The starting design was a 65-residue minibinder, modelled with its second helix lying across strands and loops of a ribosomal-protein-alanine acetyltransferase from a Rhodospirillaceae bacterium. All structures and binding outcomes here were computed, not measured.

Target sequence: MSIDGAPDTEQLVACSAAHAALLAQMHAACFAVPWSAPGFEGLLSSGGASALILTADGDAEEPCGFILWRTAADETEIVTLGVVPEYRGRGLGAALTNAVLERARAARATAMYLEVAENNGHARRLYEELGFKQAGRRRDYYKSNGGSADAIIYRRSIE

Starting binder: MERMTKEEVMAELKKKIEKYVSPEGFHYLRQELRRLSRRHGLDFDELEKEFDKLVEEAIKRAAEQ

Modelled complex:
């Protein structure tokens, strides 16, 4: 019989504006065009966004990923999501996405949207396995934002 | 009825684009445009082209300081 609740569980930390500098550092490790700490502070304070940081379980609280989202009316949008490079390949992006899905459901959202770089086949497959479907395309209007790749807009219903 | 027209949506976003001249601001506002387009039955692909022009103008103006 399998045992639920594995002993080494990553921990989710709800962010406030006080985490803006940490979020900026993590974003810079994940993206070619980093967002500033004042930018994150603004998004979290008056911008209506919420954020979670995922920390590694064990004997240290080590940040390994982050997600920012916003719920407006009945829709949730992922503003940005990143997994620190050394922690990639462990399903942490999916874990962050699922955590937001639970929060979106509690907030009575009926749909969730996210963006994936067109050339990120692993992430696209993962989100499709999570029930997201392609709903559009965003052109790369800042070439440093993932190079010249467009982003695919994905949508998932929230039952 | 709080349906917004294309002109009303773009006027609101222009003000914010000029205020938030940053990669995070443009990203957040483009998501806002997509959401408002869905909410008000507007053509996001059409409006995104106009949005991009506004962003380009805001960057140019900021660079002239």
């Amino acid at each position: 019989m399998s045992i639920d609740g594995a002993p080494d569980t990553e921990q989710l930390v709800a962010c406030s504006a006080a985490h803006a500098a940490l979020l900026a550092q993590m974003h810079a490790a994940c993206f070619a065009v980093p967002w500033s700490a004042p930018g994150f502070e603004g998004l979290l304070s008056s911008g209506g966004a919420s954020a979670l940081i995922l920390t590694a379980d064990g004997d240290a609280e080590e940040p390994c990923g982050f997600i920012l989202w916003r719920t407006a009316a009945d829709e949730t949008e992922i503003v940005t999501l990143g997994v620190v490079p050394e922690y990639r390949g462990r399903g942490l992006g999916a874990a962050l996405t699922n955590a937001v899905l639970e929060r979106a459901r509690a907030a009575r959202a009926t749909a969730m949207y996210l963006e994936v770089a067109e050339n990120n086949g692993h992430a696209r497959r993962l989100y499709e396995e999570l029930g997201f479907k392609q709903a559009g395309r965003r052109r790369d209007y800042y070439k440093s934002n993932g190079g010249s790749a467009d982003a695919i807009i994905y949508r998932r219903s929230i039952e | 009825m709080e349906r917004m027209t294309k002109e009303e949506v773009m006027a609101e976003l222009k003000k914010k684009i000029e205020k938030y001249v940053s990669p995070e601001g443009f990203h957040y506002l483009r998501q806002e445009l997509r959401r408002l387009s869905r909410r008000h039955g507007l053509d996001f692909d059409e409006l995104e082209k106009e949005f991009d022009k506004l962003v380009e103008e805001a960057i140019k103006r900021a660079a002239e300081q």

At one end of that helix, the binder's Pro23, Glu24 and His27 sat against the target's Val33, Trp35 and Val79. Farther along, Tyr28 and Glu32 met target Arg70, while Gln31, Arg34 and Arg38 faced an acidic patch formed by target Glu75, Glu77 and Glu115. Each round made substitutions in the best binder so far, called the parent, which was replaced only when a variant was predicted to improve on it.

## Round 1: Glu24Tyr + Phe26Trp

Glu24 rested against target Trp35 and Gly39 and hydrogen-bonded to Ser36, while Phe26 had no steady contact. Versus the parent, the variant was predicted to bind far worse. It had no reliable pose, possibly because tyrosine could not reproduce the Ser36 bond, though either substitution could be responsible.

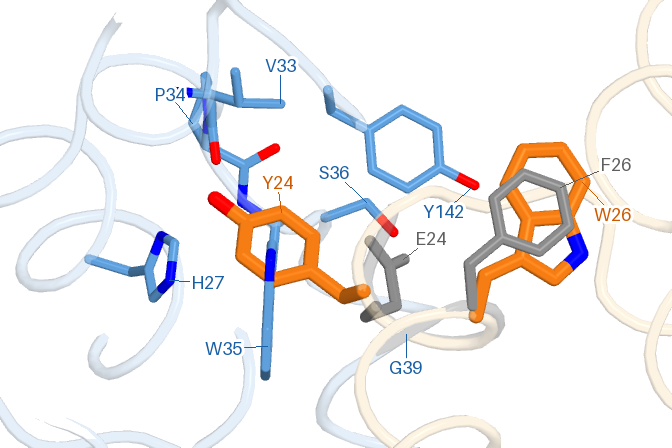
Glu24Tyr + Phe26Trp overlaid on the parent's pose near target Trp35 and Ser36, with old side chains gray, new ones orange and target residues blue. These views use one predicted model apiece and draw its polar contacts as dashes; the text counts only contacts that most of the models share.

## Round 2: Pro23Phe + Gln31Val

Pro23 touched target Val33, and Gln31 lay against target Glu77 while hydrogen-bonding to the Ile78 backbone. Judged against the parent, the pair greatly diminished predicted binding. The model could not place it with confidence. Valine's side chain cannot form hydrogen bonds, which may be part of the reason.

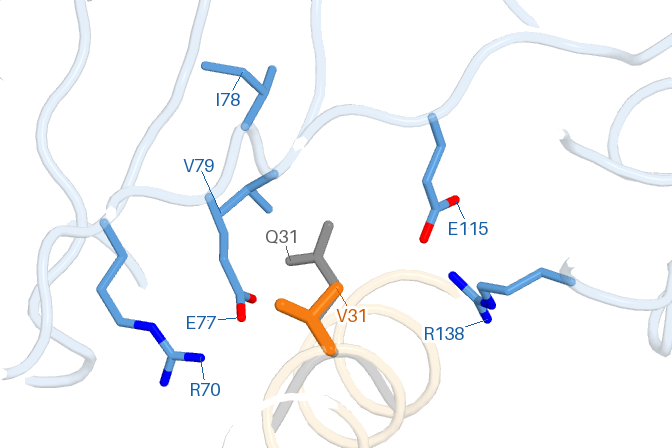
Gln31Val overlaid on the parent's pose near target Glu77 and Ile78.

## Round 3: Arg30Val + Asp52Tyr

Arg30 leaned on target Arg138 despite their shared charge, and Asp52, in the third helix, grazed target Tyr141. In predicted binding, this was a large step backward. No dependable pose emerged, although valine's short reach and poor fit in helices offer a possible explanation.

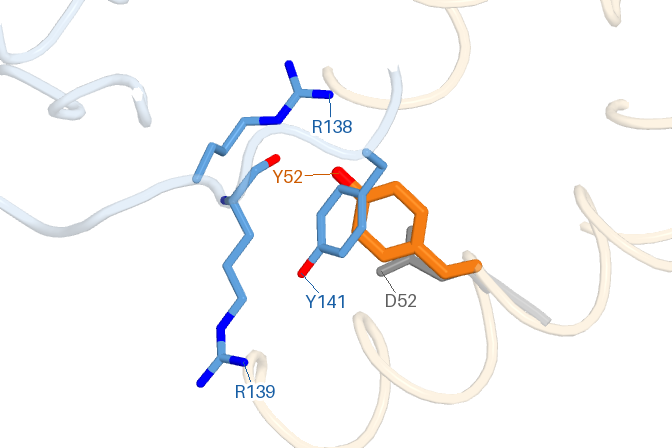
Asp52Tyr overlaid on the parent's pose near target Arg138, Arg139 and Tyr141.

## Round 4: Phe26Leu + Arg35Asn

Phe26 had no regular partner, while Arg35 touched target Ala72, close to the like-charged Arg70. The computed verdict was unfavorable, and the pose was uncertain. Any relief of charge repulsion may have been outweighed by shortening the side chain that reached Ala72.

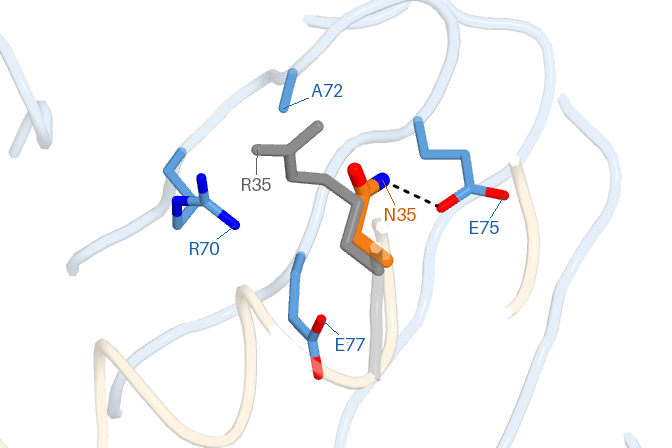
Arg35Asn with target Arg70, Ala72, Glu75 and Glu77.

## Round 5: Tyr20Asn + Glu32Asp

Tyr20 sat in a loop without steady target contact, and Glu32 formed a salt bridge with target Arg70. The variant behaved as an improved binder in the model and became the parent.

Asp32 kept the bridge, Asn20 stayed out of contact, and the binder's Tyr28 backbone gained a hydrogen bond to target Arg70. Aspartate is one carbon shorter than glutamate and may have held that arginine nearer the helix, though the loop change could also have contributed.

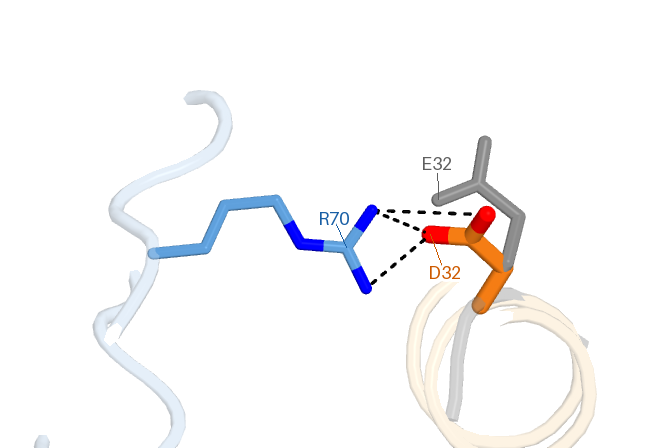
Glu32Asp beside target Arg70.

## Round 6: Arg30Ala + Glu48Tyr

Both old residues lay against target Arg138, with Glu48 forming a salt bridge to it. Predicted binding decreased sharply, leaving no trustworthy pose. Changing two partners of the same arginine at once may have loosened this side of the interface.

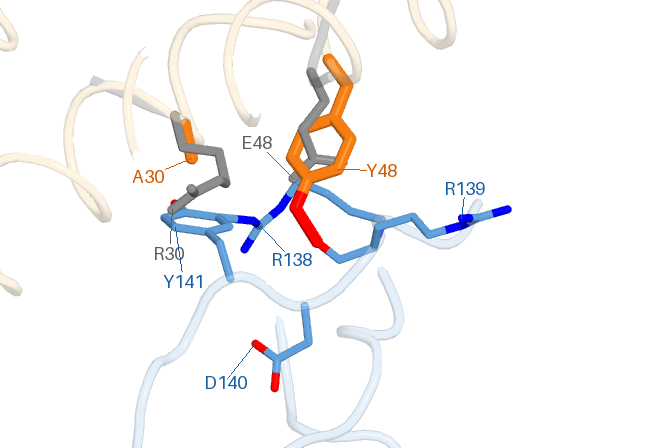
Arg30Ala + Glu48Tyr with target Arg138 through Tyr141.

## Round 7: Asp32Tyr + Arg35Tyr

Asp32 paired with target Arg70, and Arg35 contacted target Ala72. The variant was predicted to bind much worse than the parent, and its placement was unresolved. The loss of the negative charge, the bulk of rings on neighboring helical turns, or both could account for that.

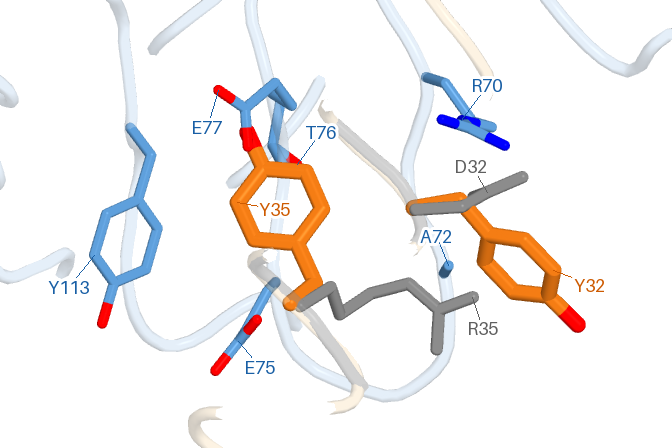
Asp32Tyr + Arg35Tyr overlaid on the parent's pose near target Arg70 and Ala72.

## Round 8: Arg30Lys + Arg34Lys

Arg30 touched target Arg138, while Arg34 bridged to target Glu77 and Glu115 and rested on Ile153. Together the lysines gave greatly diminished binding in the model, with no convincing pose. Charge was conserved, so the shape or hydrogen bonding of at least one arginine probably mattered in this parent.

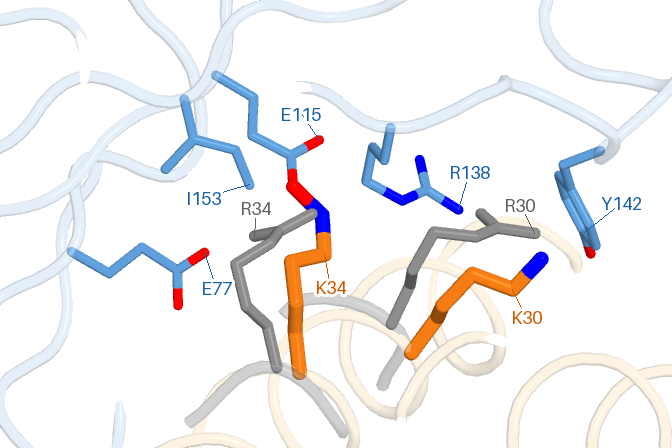
Arg30Lys + Arg34Lys with target Glu77, Glu115 and Arg138.

## Round 9: Glu24Ile + Gln31Tyr

Glu24 hydrogen-bonded to target Ser36, and Gln31 to target Glu77 and the Ile78 backbone. For predicted binding, this was a major setback. The binder found no clear position. Isoleucine has no polar tip and tyrosine is much bulkier than glutamine, so both sets of bonds may have been disrupted.

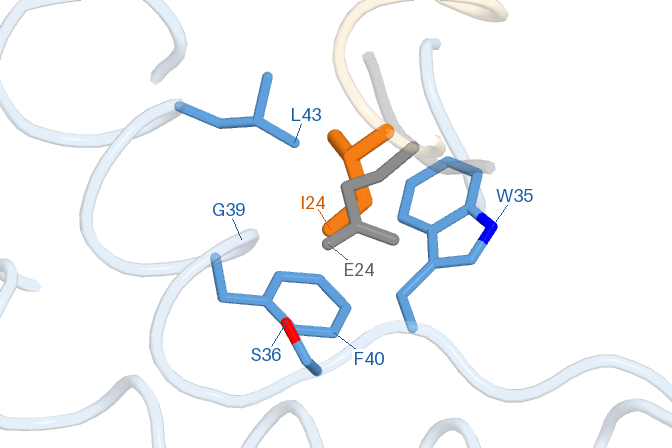
Glu24Ile overlaid on the parent's pose near target Trp35, Ser36 and Gly39.

## Round 10: Arg39Phe + Glu48Pro

Arg39 only brushed target Ala73, whereas Glu48 held its salt bridge to target Arg138. The model's verdict on binding was unfavorable.

Phe39 found no steady partner, and Pro48 hardly reached Arg138. The binder's Arg34 gained contacts with target Glu75 and Tyr113, but Asp32 lost its bridge to target Arg70 and His27 its packing against target Val79. Proline may have distorted the third helix and shifted the interface.

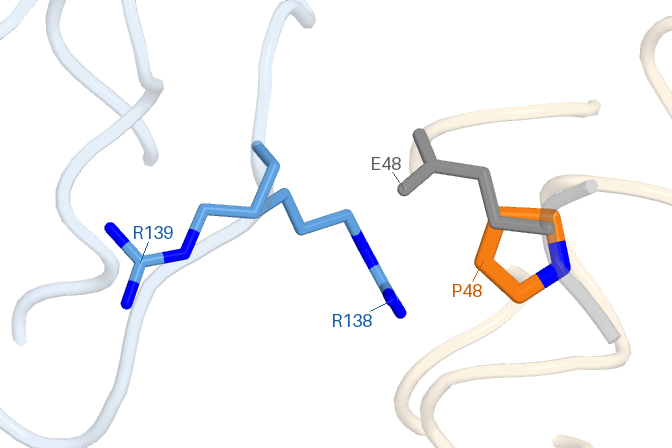
Glu48Pro with target Arg138 and Arg139.

## Round 11: Asp32Ser + Lys49His

Asp32 bridged to target Arg70, and Lys49 lightly touched target Tyr141. The variant was modelled as a compromised binder.

Ser32 scarcely met Arg70, and His49 had no steady contact. New interactions appeared, including a salt bridge from Arg35 to target Glu77, but apparently did not make up for the lost charge pair and the reduced packing by binder Gln31 and Glu48.

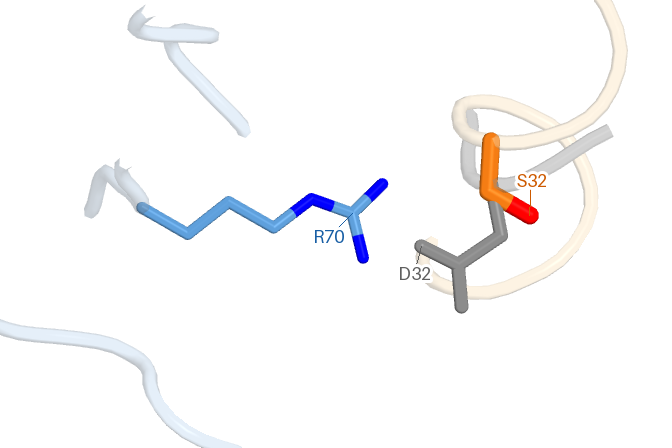
Asp32Ser beside target Arg70.

## Round 12: Glu24Asp + Glu48Lys

Glu24 sat against target Trp35, Ser36 and Gly39, and Glu48 paired with target Arg138. The computed change in binding was a large decrease, and no pose was credible. Aspartate may have been too short for its site, while lysine would bring a positive charge toward Arg138.

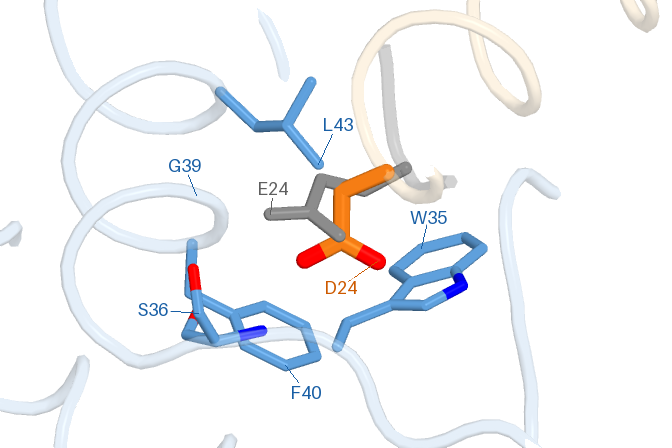
Glu24Asp overlaid on the parent's pose near target Trp35, Ser36 and Gly39.

## Round 13: Tyr28Val + Arg34Gly

Tyr28 contacted target Leu43, Gly47, Ala49, Arg70 and Val79, and Arg34 formed salt bridges with target Glu77 and Glu115. Versus the parent, the variant was predicted to bind better, and both substitutions were carried forward.

Val28 rested on target Arg70, and Gly34 had no steady contact. Gln31 gained packing and a hydrogen bond with target Glu115, Arg30 moved from target Arg138 to Tyr141, and Glu48 lost its bridge to target Arg138. Removing large side chains may have let the helix settle differently, but with so much given up, the contacts do not fully explain the gain.

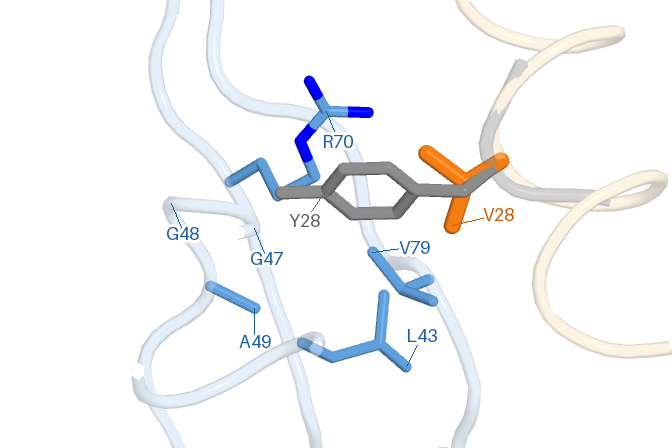
Tyr28Val with target Leu43, Gly47, Arg70 and Val79.

## Round 14: Asp32Asn + Arg35Lys

Asp32 bridged to target Arg70 while sitting near the acidic Glu77, and Arg35 lay on target Ala72. Judged against the new parent, the pair sharply reduced predicted binding, and the pose could not be pinned down. Asparagine is about the size of aspartate but neutral, suggesting that charge mattered here, although the lysine may share the blame.

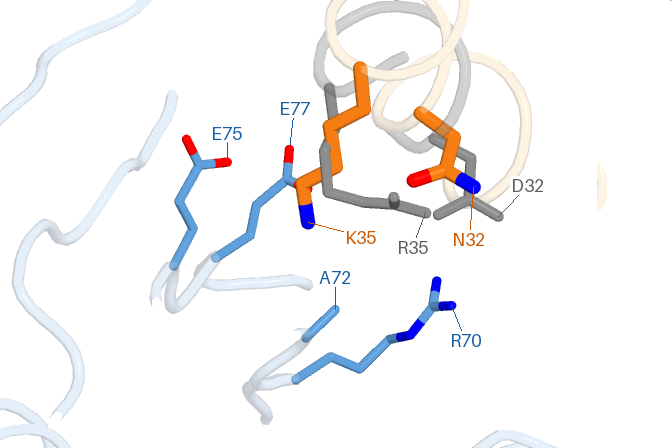
Asp32Asn + Arg35Lys with target Arg70, Ala72 and Glu77.

## Round 15: Glu24Asp + Asp32Asn

Glu24 still bonded to target Ser36, and Asp32 to target Arg70. In modelled binding, this was a long step back, with no secure pose. Each substitution had already appeared in a losing pair, which fits a need for reach at position 24 and charge at 32 without isolating either.

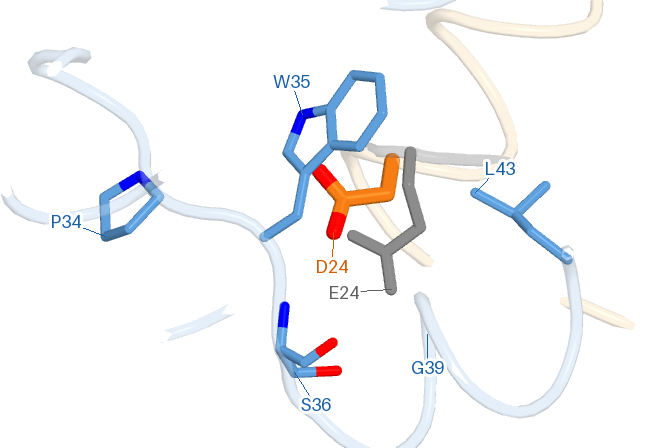
Glu24Asp overlaid on the parent's pose near target Pro34, Trp35 and Ser36.

## Round 16: Arg30Tyr + Gln31Met

Arg30 lay against target Tyr141, and Gln31 hydrogen-bonded to target Glu115 and the Ile78 backbone. The predicted verdict was unfavorable.

Tyr30 touched target Arg138, Met31 nestled against target Glu77 and Val79, and Val28 lost contact with target Arg70. Methionine could occupy glutamine's site, but its packing was probably a poor exchange for the amide's hydrogen bonds.

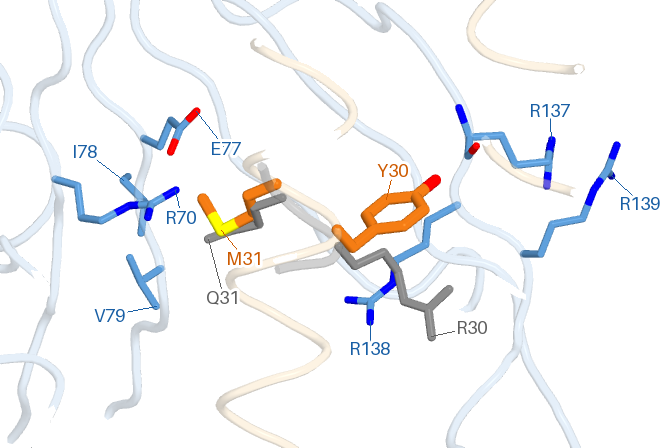
Arg30Tyr + Gln31Met with target Glu77, Ile78, Val79 and Arg138.

## Round 17: Pro23Met + Arg38Lys

Pro23 touched target Val33, while Arg38 bridged to target Glu75 and Glu77 and rested on Tyr113. In the model, the variant behaved as a severely compromised binder without a settled pose. Lysine may not span those partners as arginine's broad, flat tip can, and losing proline may have altered the start of the helix.

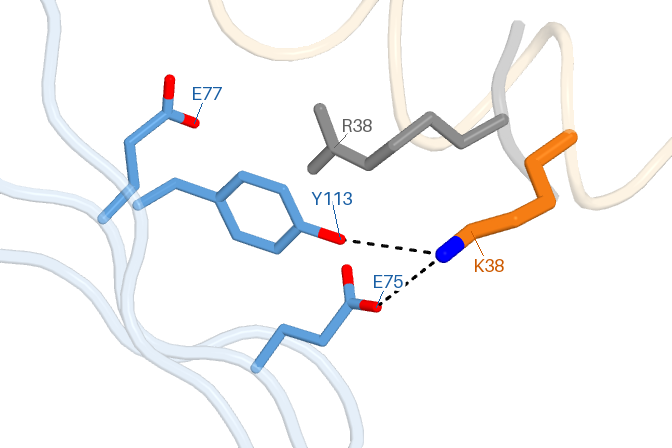
Arg38Lys with target Glu75, Glu77 and Tyr113.

## Round 18: Leu29Ala + Glu48Asn

Leu29 had no steady target contact, and Glu48 by now only skimmed target Arg138, Arg139 and Tyr141. Predicted binding increased, and the variant became the parent.

Ala29 stayed out of contact, and Asn48 just grazed target Arg139, Asp140 and Lys143. The gains lay nearby: binder Phe44 settled against target Tyr141, and binder Asp45 against target Arg139, hydrogen-bonding to its backbone. Arg38 lost its bridge to target Glu77. The smaller side chains may have let the third helix fit more closely along the target loop.

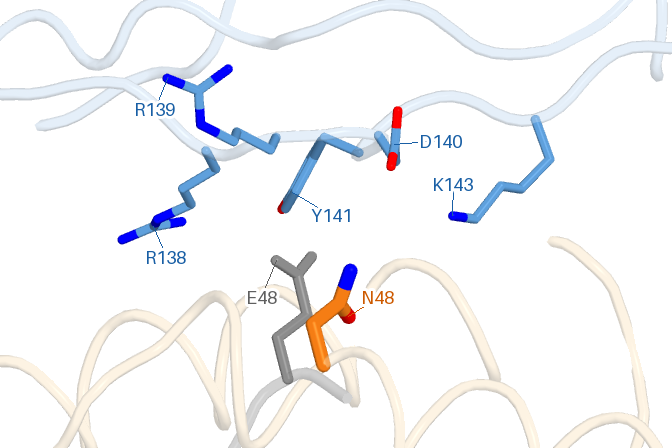
Glu48Asn with target Arg139, Asp140, Tyr141 and Lys143.

## Round 19: Val28Asp + Gln31Val

Val28 touched target Leu43 and Arg70, and Gln31 retained its bonds to target Ile78 and Glu115. The variant was predicted to bind far worse than the parent and could not be reliably positioned. A charge beside the nonpolar Leu43 and the loss of glutamine's bonds are both plausible causes.

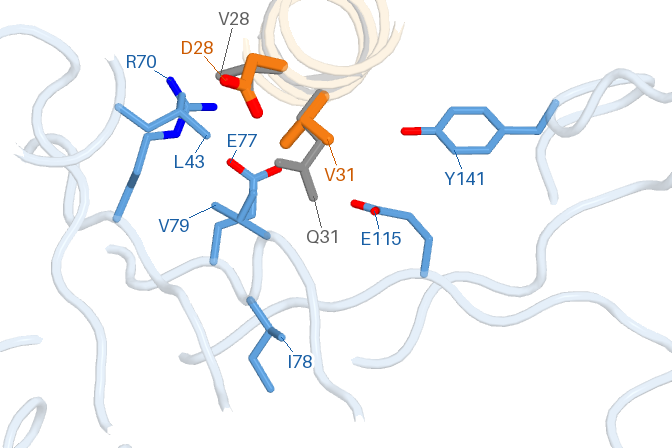
Val28Asp + Gln31Val overlaid on the parent's pose near target Leu43, Arg70, Ile78 and Glu115.

## The final design and what the target favors

The best design came from round 18 and was predicted to bind far better than the start, with a confidently modelled interface. It carried Tyr20Asn + Tyr28Val + Leu29Ala + Glu32Asp + Arg34Gly + Glu48Asn.

Final binder: MERMTKEEVMAELKKKIEKNVSPEGFHVARQDLGRLSRRHGLDFDELNKEFDKLVEEAIKRAAEQ

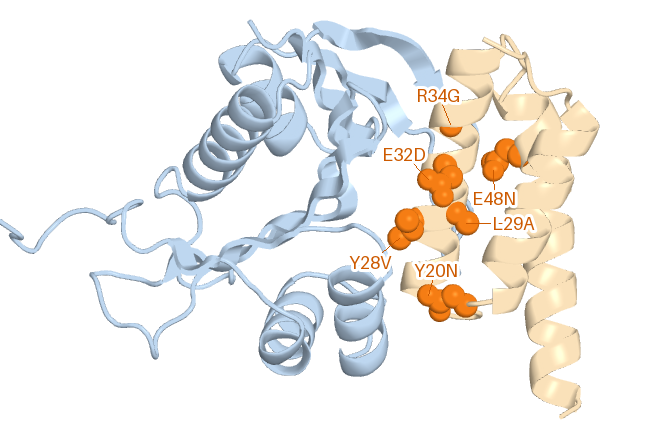
The final complex, with the target pale blue, the binder pale orange and side chains that differ from the start as orange spheres.

Because substitutions came in pairs, preferences at single positions remain inferences. The predictions favored a second helix with precisely placed polar groups: glutamate at 24 for target Ser36, glutamine at 31 for target Glu115 and the Ile78 backbone, aspartate at 32 for target Arg70, and arginine at 38 for target Glu75 and Tyr113. Packing came from Pro23 on target Val33, His27 (never varied) on target Trp35 and Val79, a small nonpolar Val28 on target Leu43, and the long Arg30 and Arg35 on target Tyr141 and Ala72, respectively. From the third helix, Phe44, Asp45 and Asp52 offered an aromatic ring and acidic groups to the largely basic target stretch from Arg138 to Lys143.

The predictions disfavored variants that removed the charge at 32, replaced Glu24 or Gln31, exchanged the arginines at 30, 35 or 38 even for lysine, or put proline within the third helix. They favored keeping those anchors and trimming around them: every retained substitution made a side chain smaller.